Scientist: The target is a bacterial DUF5615 domain-containing protein: MKLLFDQNLSFRLVKALQVEYPDSQHVRDVGLGEASDEAVWRYAAEHGYTVVTKDADFHQRSFLFGAPPKVVWLRCGNASTQVIETLLHRHYKDLLQFSANEEGSFLVIE

The starting nanobody, numbered sequentially along its chain, is: EVQLVESGGGLVQAGGSLRLSCVASGIIDEDDIMAWYRQPPGNERDWVATIDPEGPSYADSVKGRFTVSRDNAKNTLYLQMNSLEPEDTATYYCWDADRRIWGQGTLVTVSS

Predicted complex (target, then binder):
Amino acid sequence: MKLLFDQNLSFRLVKALQVEYPDSQHVRDVGLGEASDEAVWRYAAEHGYTVVTKDADFHQRSFLFGAPPKVVWLRCGNASTQVIETLLHRHYKDLLQFSANEEGSFLVIE
Amino acid sequence: EVQLVESGGGLVQAGGSLRLSCVASGIIDEDDIMAWYRQPPGNERDWVATIDPEGPSYADSVKGRFTVSRDNAKNTLYLQMNSLEPEDTATYYCWDADRRIWGQGTLVTVSS
Repeated sequence: MKLLFDQNLSFRLVKALQVEYPDSQHVRDVGLGEASDEAVWRYAAEHGYTVVTKDADFHQRSFLFGAPPKVVWLRCGNASTQVIETLLHRHYKDLLQFSANEEGSFLVIE
Repeated sequence: EVQLVESGGGLVQAGGSLRLSCVASGIIDEDDIMAWYRQPPGNERDWVATIDPEGPSYADSVKGRFTVSRDNAKNTLYLQMNSLEPEDTATYYCWDADRRIWGQGTLVTVSS
């Protein structure tokens, strides 16, 4: 499973989580640091990424259009990068099950 | 080429303490993201703790009992393990996320 972290998340998450989530990227590192949510959505769908975001807009898009891409919505408020890292470690098995589920389009983590 | 070598593992009674060390054979950047992982017998490797420039983070199962720290002058990462439980029995691995290298591991066995 490879993750695409949106602009509101730290690019350090790519390195911190590379054992569990190899080949993950941050939107800044793929030239999408100032891109619209629509552009990020299309990129993730085309390249097989799961979008990780705190933004309700991606959740709404997932509800309306389904996968691809799959979306992980972090409902953690203004949590630090360390809290977000801990959440993604804690829920690693949940994300594996989500990735394998052909019918699931979004997952909420809090 | 930098290599990571863990030490300090062994047999300890439940409730005891151990301090693990991970020594780098070369200079490690003080800004490197480093972590401890553990693999219980017959199970997959689990995250234990991470330390980066902003400080440490811990898995829920070890929070309050384990402390990760680093000594940059010695190129060494530490894991202080207190109040050990039999569930902490595992091979403990050091990981440098920036260099993408693992240590060979050190075995910790916690007896009842």

Structures and outcomes here are computed rather than measured, with each mutation's effect inferred from a model of the complex.

What does isoleucine 33 to histidine do in the binder's CDR1?

Colleague: That candidate is predicted to bind worse. Ile33 rests against the target's Arg12 and Ala16, whereas with histidine the model finds no reliable binding position. A polar ring may suit this patch less than a branched hydrocarbon does. The starting design remains the incumbent.

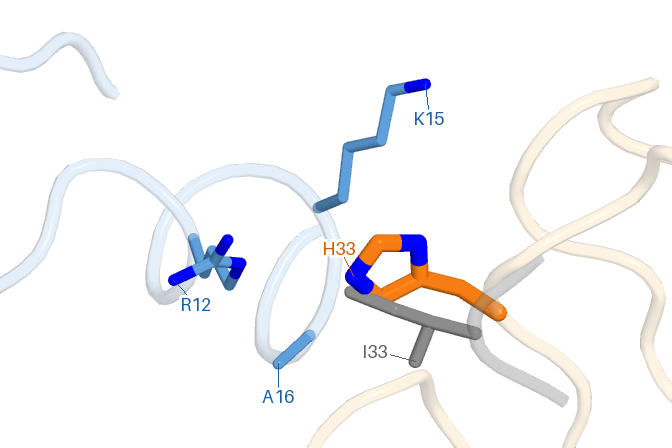
Isoleucine 33 to histidine beside target Arg12, Lys15 and Ala16, with the old side chain gray, the new one orange and target residues blue. Only one of the repeated predictions is pictured each time, with dashes for its possible hydrogen bonds; a bond that most other predictions lack is treated as absent in the text.

Scientist: How about glutamate 54 to threonine with tyrosine 58 to leucine, both in CDR2?

Colleague: Predicted binding is far worse. Glu54 packs against the target's Arg12 and forms a salt bridge with it, while Tyr58 only grazes the target's Thr86. The candidate has no dependable pose. Losing the negative charge could matter, but the two mutations can't be separated here.

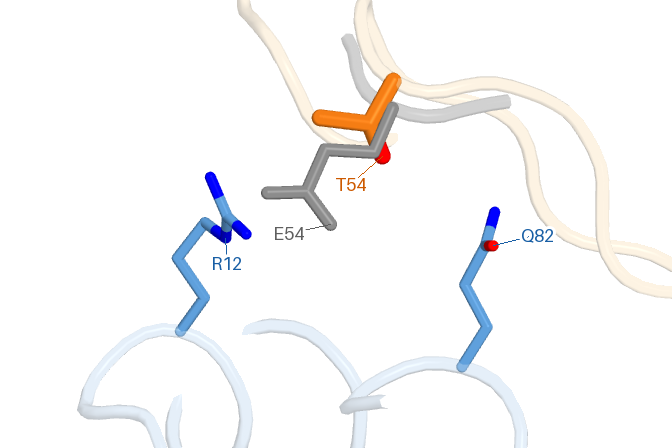
Glutamate 54 to threonine, overlaid on the earlier pose near target Arg12 and Gln82.

Scientist: And threonine 50 to phenylalanine, also in CDR2?

Colleague: It is predicted to bind far worse. Thr50 sits against the target's Glu85 and hydrogen-bonds to it. Phenylalanine has no hydroxyl to offer and needs much more room, either of which might explain why the complex becomes uncertain.

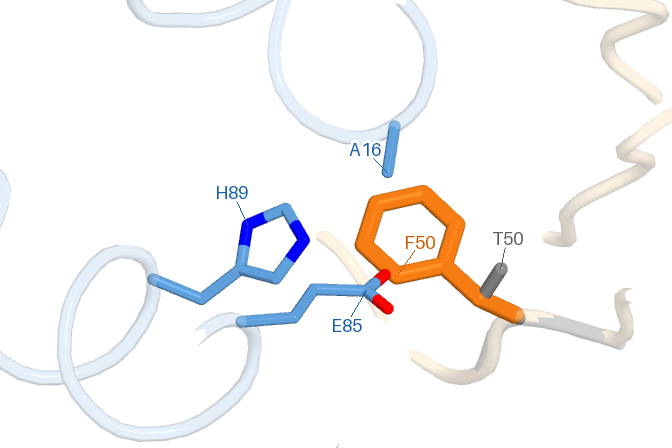
Threonine 50 to phenylalanine, overlaid on the earlier pose near target Ala16, Glu85 and His89.

Scientist: What about glutamate 54 to tyrosine?

Colleague: Far worse binding is expected, and no convincing pose emerges. An aromatic ring can stack against arginine, but it cannot replace the salt bridge to the target's Arg12. That suggests this position favors an acid.

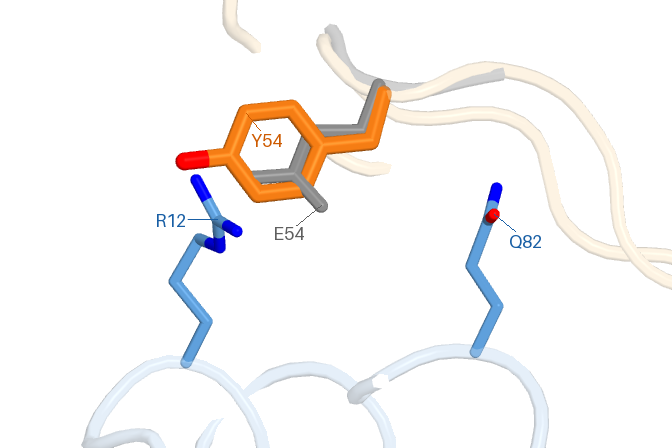
Glutamate 54 to tyrosine, overlaid on the earlier pose near target Arg12 and Gln82.

Scientist: Take tyrosine 58 to threonine alone.

Colleague: This is predicted to bind far worse, with no settled placement on the target. Tyr58's light touch on the target's Thr86 hardly explains so large a drop; perhaps the ring supports the binder's own structure. It also means the earlier double mutation's loss can't simply be pinned on position 54.

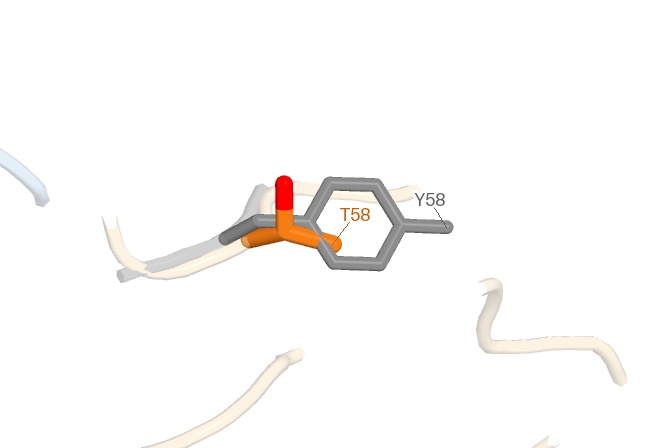
Tyrosine 58 to threonine, overlaid on the earlier pose, with no target residue close enough to draw.

Scientist: What happens with methionine 34 to leucine, in CDR1?

Colleague: The prediction is much worse binding. Met34 has no consistent contact with the target, so contacts don't explain why the pose becomes unreliable. This position usually points into a nanobody's core, where a differently shaped side chain could shift the loops.

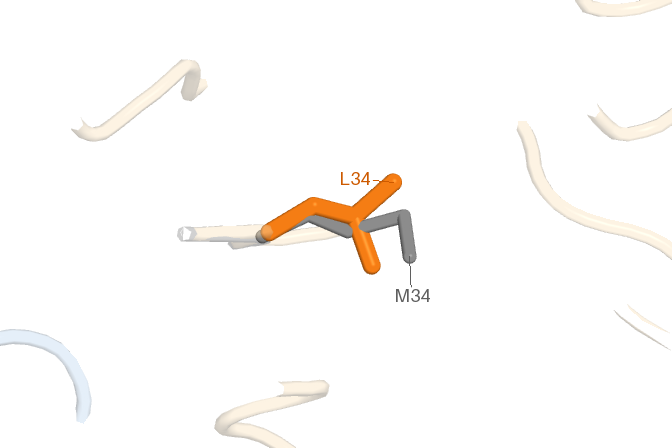
Methionine 34 to leucine, overlaid on the earlier pose, with no target residue close enough to draw.

Scientist: And glutamate 54 to aspartate?

Colleague: That one is predicted to bind better, and it becomes the incumbent. Asp54 gives up glutamate's packing against the target's Arg12 but keeps the salt bridge, and it adds a backbone hydrogen bond with the target's Gln82. The same charge on a shorter side chain may let the loop sit more comfortably.

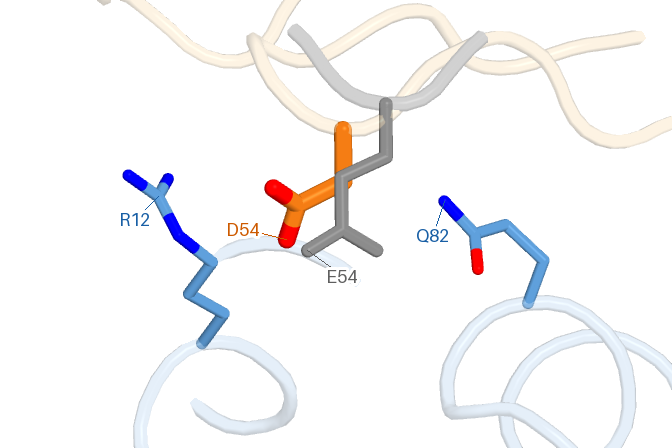
Glutamate 54 to aspartate beside target Arg12 and Gln82.

Scientist: With Asp54 in place, how does threonine 50 to phenylalanine fare?

Colleague: It is predicted to bind far worse than the incumbent. Thr50 still packs and hydrogen-bonds with the target's Glu85, and replacing it again leaves the binding position unresolved.

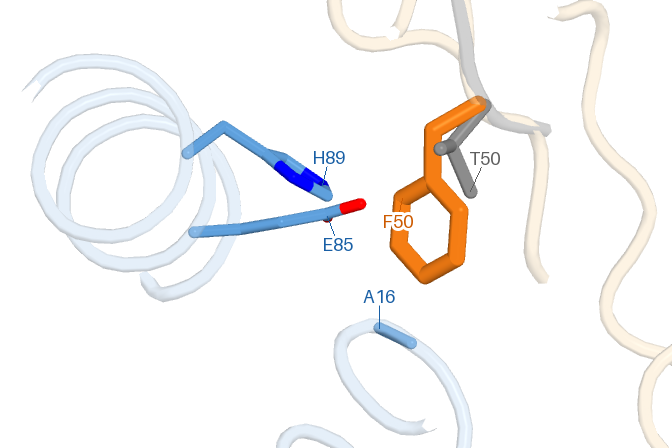
Threonine 50 to phenylalanine, overlaid on the Asp54 design's pose near target Ala16, Glu85 and His89.

Scientist: What of aspartate 29 to glutamate, in CDR1?

Colleague: Predicted binding is essentially unchanged. Neither residue makes lasting contact with the target, and the charge is the same, so there is little to gain or lose. The incumbent keeps Asp29.

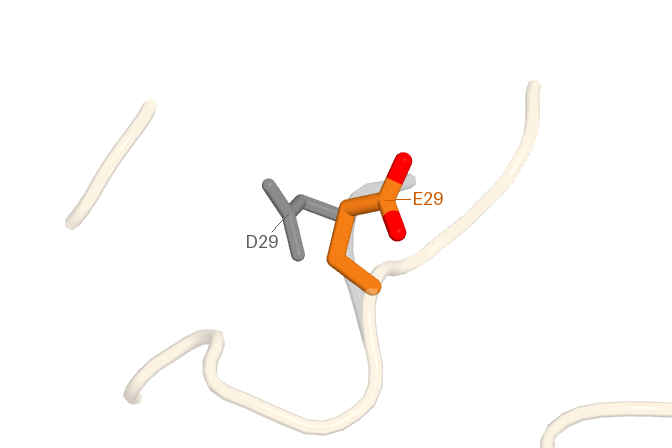
Aspartate 29 to glutamate, with no target residue close enough to draw.

Scientist: Now arginine 100 to asparagine, in CDR3?

Colleague: It is predicted to bind far better and takes over as the incumbent. Arg100 packs against the target's Gln18 and hydrogen-bonds to it, yet Asn100 merely brushes that residue. Elsewhere, the binder's Ile33 gains packing against Arg12, and its Asp52 hydrogen-bonds to Gln82 and is no longer close to the like-charged Glu85. Asp54 loses its backbone bond with Gln82.

Scientist: Why would less contact at the mutated position help?

Colleague: The local contacts don't say. Removing a long, positive side chain near the target's Lys15 may let the whole binder settle differently, but that is an inference.

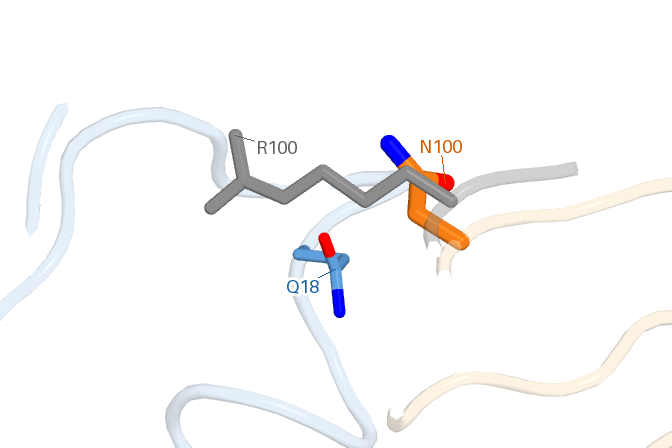
Arginine 100 to asparagine beside target Gln18.

Scientist: How about aspartate 52 to asparagine, in CDR2?

Colleague: It is predicted to bind about as well as the incumbent. Asp52's hydrogen bond to the target's Gln82 gives way to glancing contact with Gln82 and Glu85, while the binder's Asp54 recovers its backbone bond with Gln82. Those changes may cancel, and the charge at 52 seems dispensable. Asp52 stays.

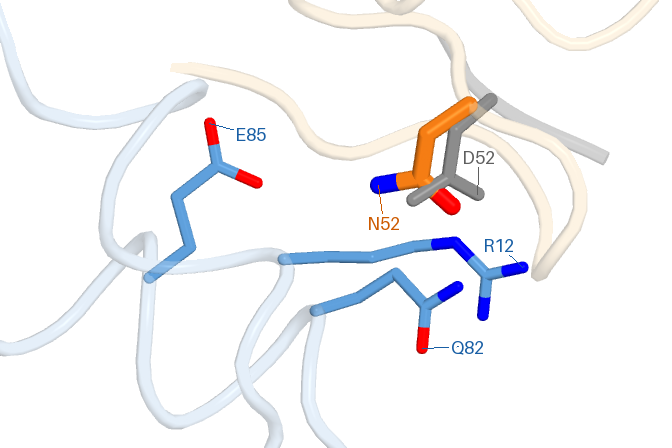
Aspartate 52 to asparagine beside target Arg12, Gln82 and Glu85.

Scientist: And tryptophan 95 to lysine with asparagine 100 to glycine, both in CDR3?

Colleague: The pair is predicted to bind far worse, without a trustworthy pose. Trp95 covers the target's Ala16, Gln18 and Val19, and a thin, charged lysine seems a poor substitute for that broad ring. Asn100 scarcely meets Gln18, but glycine could loosen the loop, so either mutation may contribute.

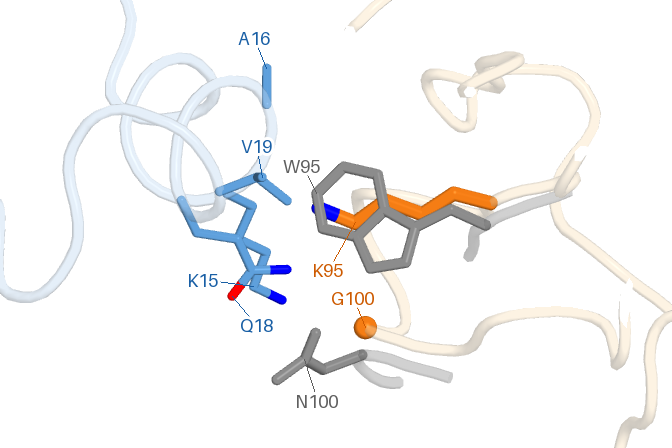
Tryptophan 95 to lysine and asparagine 100 to glycine beside target Lys15, Ala16, Gln18 and Val19.

Scientist: What about threonine 50 to tryptophan with aspartate 52 to glutamate?

Colleague: Binding is predicted to be far worse. In the incumbent, Thr50 hydrogen-bonds to the target's Glu85 and Asp52 to its Gln82; the candidate can't be placed with confidence. Tryptophan may crowd the site, as phenylalanine seems to, and the longer acid might approach Glu85. Neither effect is isolated.

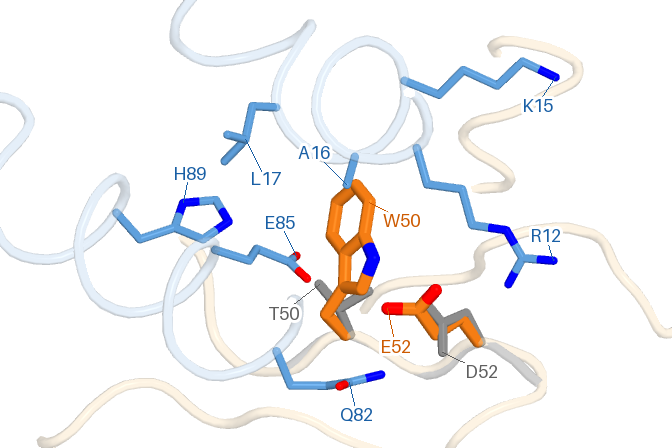
Threonine 50 to tryptophan and aspartate 52 to glutamate, overlaid on the earlier pose near target Arg12, Gln82, Glu85 and His89.

Scientist: And threonine 50 to phenylalanine by itself, on the incumbent carrying Asn100?

Colleague: Again the candidate is predicted to bind far worse. Thr50's contacts with the target's Glu85 give way to an uncertain complex, so the improvement in CDR3 doesn't compensate.

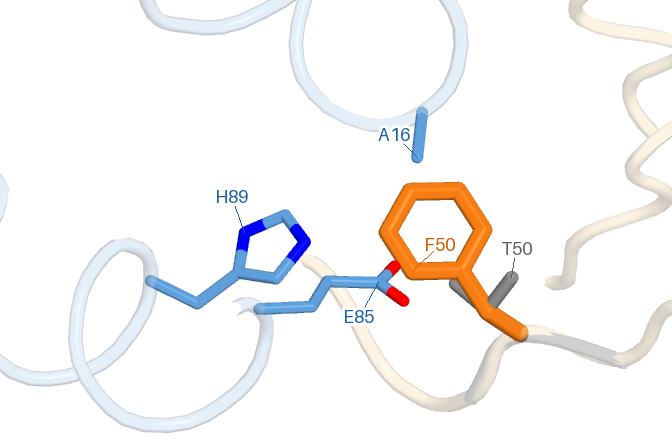
Threonine 50 to phenylalanine, overlaid on the Asn100 design's pose near target Ala16, Glu85 and His89.

Scientist: What comes of tyrosine 58 to arginine with alanine 97 to arginine, spanning CDR2 and CDR3?

Colleague: Far worse predicted binding, and no clear pose. Ala97 nestles against the target's Lys15 and makes a backbone hydrogen bond with its Gln18, so arginine would bring bulk and like charge beside that lysine. But Tyr58, despite only skimming Thr86, is also replaced in other candidates that fare badly. Either could be responsible.

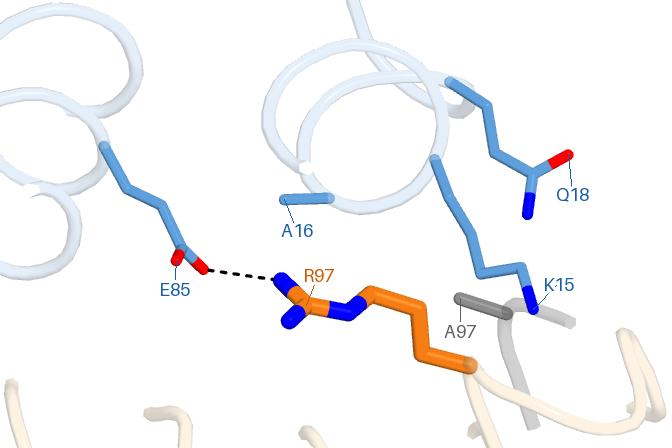
Alanine 97 to arginine beside target Lys15, Ala16, Gln18 and Glu85.

Scientist: Consider proline 53 to leucine in CDR2, with asparagine 100 to glutamine.

Colleague: This candidate is predicted to bind far worse. Pro53 packs against the target's Arg12, while Leu53 makes no lasting contact. Gln100 reaches the target's Gln18, packing and hydrogen-bonding much as arginine does. Meanwhile the binder's Ala97 loses its backbone bond with Gln18, and Asp52 trades its bond with Gln82 for proximity to Glu85, although Pro56 gains a backbone bond with Gln82.

Scientist: So touching Gln18 from position 100 is no advantage?

Colleague: Apparently not enough of one. A longer side chain there may disturb the fit, but losing proline's rigidity could also account for the result.

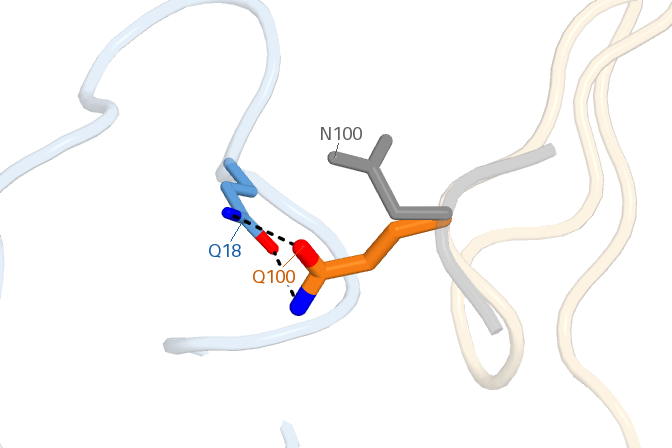
Asparagine 100 to glutamine beside target Gln18.

Scientist: How about proline 56 to arginine with serine 57 to glycine, both in CDR2?

Colleague: Together they are predicted to bind better, and both join the incumbent. Arg56, like the proline, only grazes the target's Gln82. Ser57 packs against Gln82 and hydrogen-bonds to Glu85, whereas Gly57 just brushes Gln82 and Thr86. The binder's Thr50 also loses its packing and hydrogen bond with Glu85, and Asp52 lies near that acid again.

The gains are at the target's Arg90, which now has a backbone hydrogen bond with the binder's Tyr58 and packing from Asp60. A more flexible loop may permit that shift, though neither mutation can be credited alone.

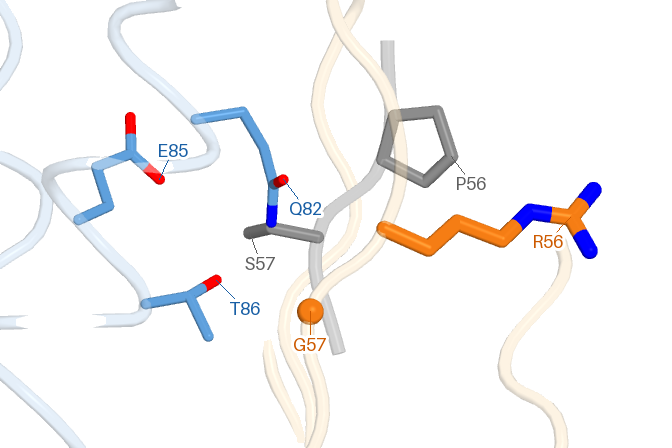
Proline 56 to arginine and serine 57 to glycine beside target Gln82, Glu85 and Thr86.

Scientist: From there, what about aspartate 29 to asparagine with threonine 50 to phenylalanine?

Colleague: That is predicted to bind far worse, with the pose in doubt. Asp29 has no regular target contact, and Thr50 now only lightly touches the target's Gln82, Glu85 and His89. Its history makes phenylalanine the likelier cause, though this pair can't establish that.

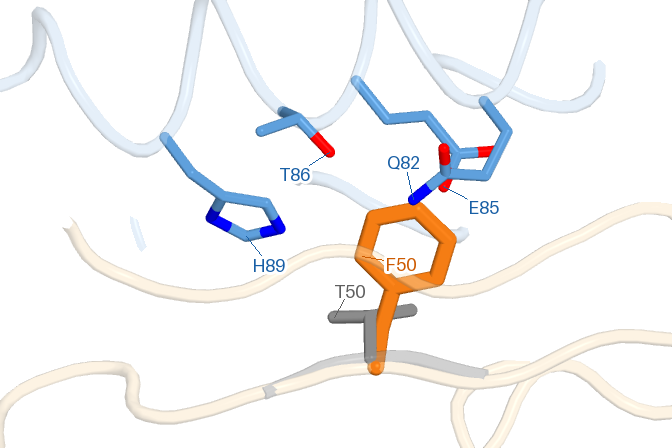
Threonine 50 to phenylalanine, overlaid on the incumbent's pose near target Gln82, Glu85, Thr86 and His89.

Scientist: And threonine 50 to phenylalanine with Asp29 left alone?

Colleague: Far worse binding is predicted here too, again without a credible pose, so phenylalanine is sufficient. Because Thr50 no longer hydrogen-bonds to the target's Glu85 in this incumbent, lack of room looks a better explanation than the missing hydroxyl.

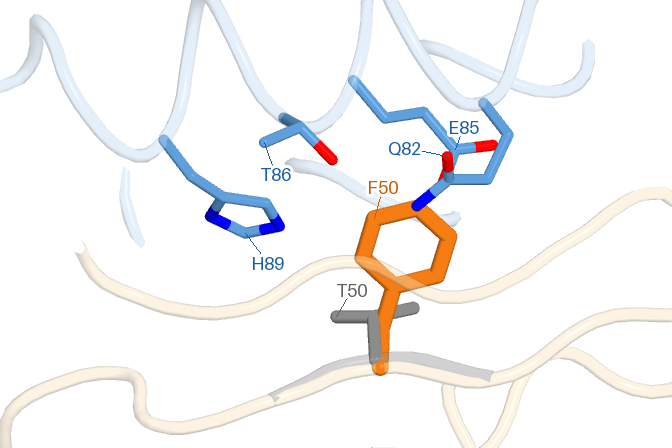
Threonine 50 to phenylalanine as a single mutation, overlaid on the incumbent's pose near target Gln82, Glu85, Thr86 and His89.

Scientist: Which design comes out best overall?

Colleague: The one carrying glutamate 54 to aspartate, proline 56 to arginine, serine 57 to glycine and arginine 100 to asparagine. It is predicted to bind far better than the start, with a confidently modelled interface.

Its sequence is: EVQLVESGGGLVQAGGSLRLSCVASGIIDEDDIMAWYRQPPGNERDWVATIDPDGRGYADSVKGRFTVSRDNAKNTLYLQMNSLEPEDTATYYCWDADRNIWGQGTLVTVSS

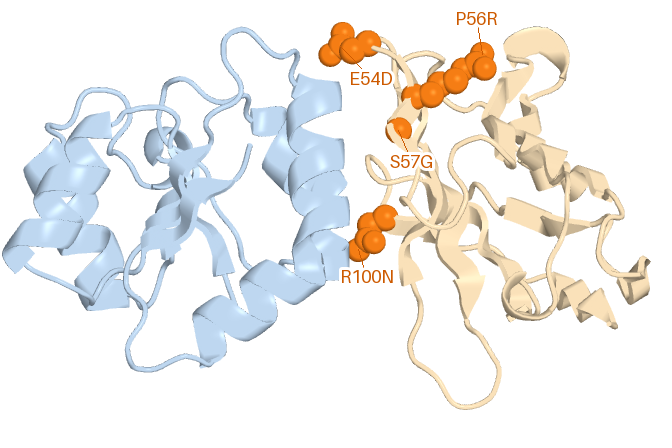
The final complex, with the target pale blue, the binder pale orange and side chains that differ from the start as orange spheres.

Scientist: So what does this target want from a binder?

Colleague: The predictions favor hydrophobic cover for the target's helical surface from Arg12 to Glu20. The binder's Ile33 lies against Arg12 and Ala16, and Trp95 and the framework residues Tyr37 and Trp102 gather around Val19. Tyr37 also hydrogen-bonds to Glu20, and Ala97 makes a backbone bond with Gln18. Across the site, the binder's Trp47 covers the target's Thr86 and His89.

Acids meet the target's positive charges: Asp98 pairs with Lys15, and Asp60 with Arg90, which also bonds with Tyr58's backbone. Several of these residues are never mutated, so their importance is inferred from the modelled structure. Like charges remain close, with the binder's Asp52 near Glu85 and its Lys63 near Arg90.

The predictions also favor a short acid at binder position 54, though its salt bridge is not among the final design's main contacts, along with a short, neutral asparagine at 100 and Arg56 paired with Gly57. They argue against histidine at 33, bulky aromatics at 50 or 54, and replacing Met34 or Tyr58, however little those two side chains appear to touch the target.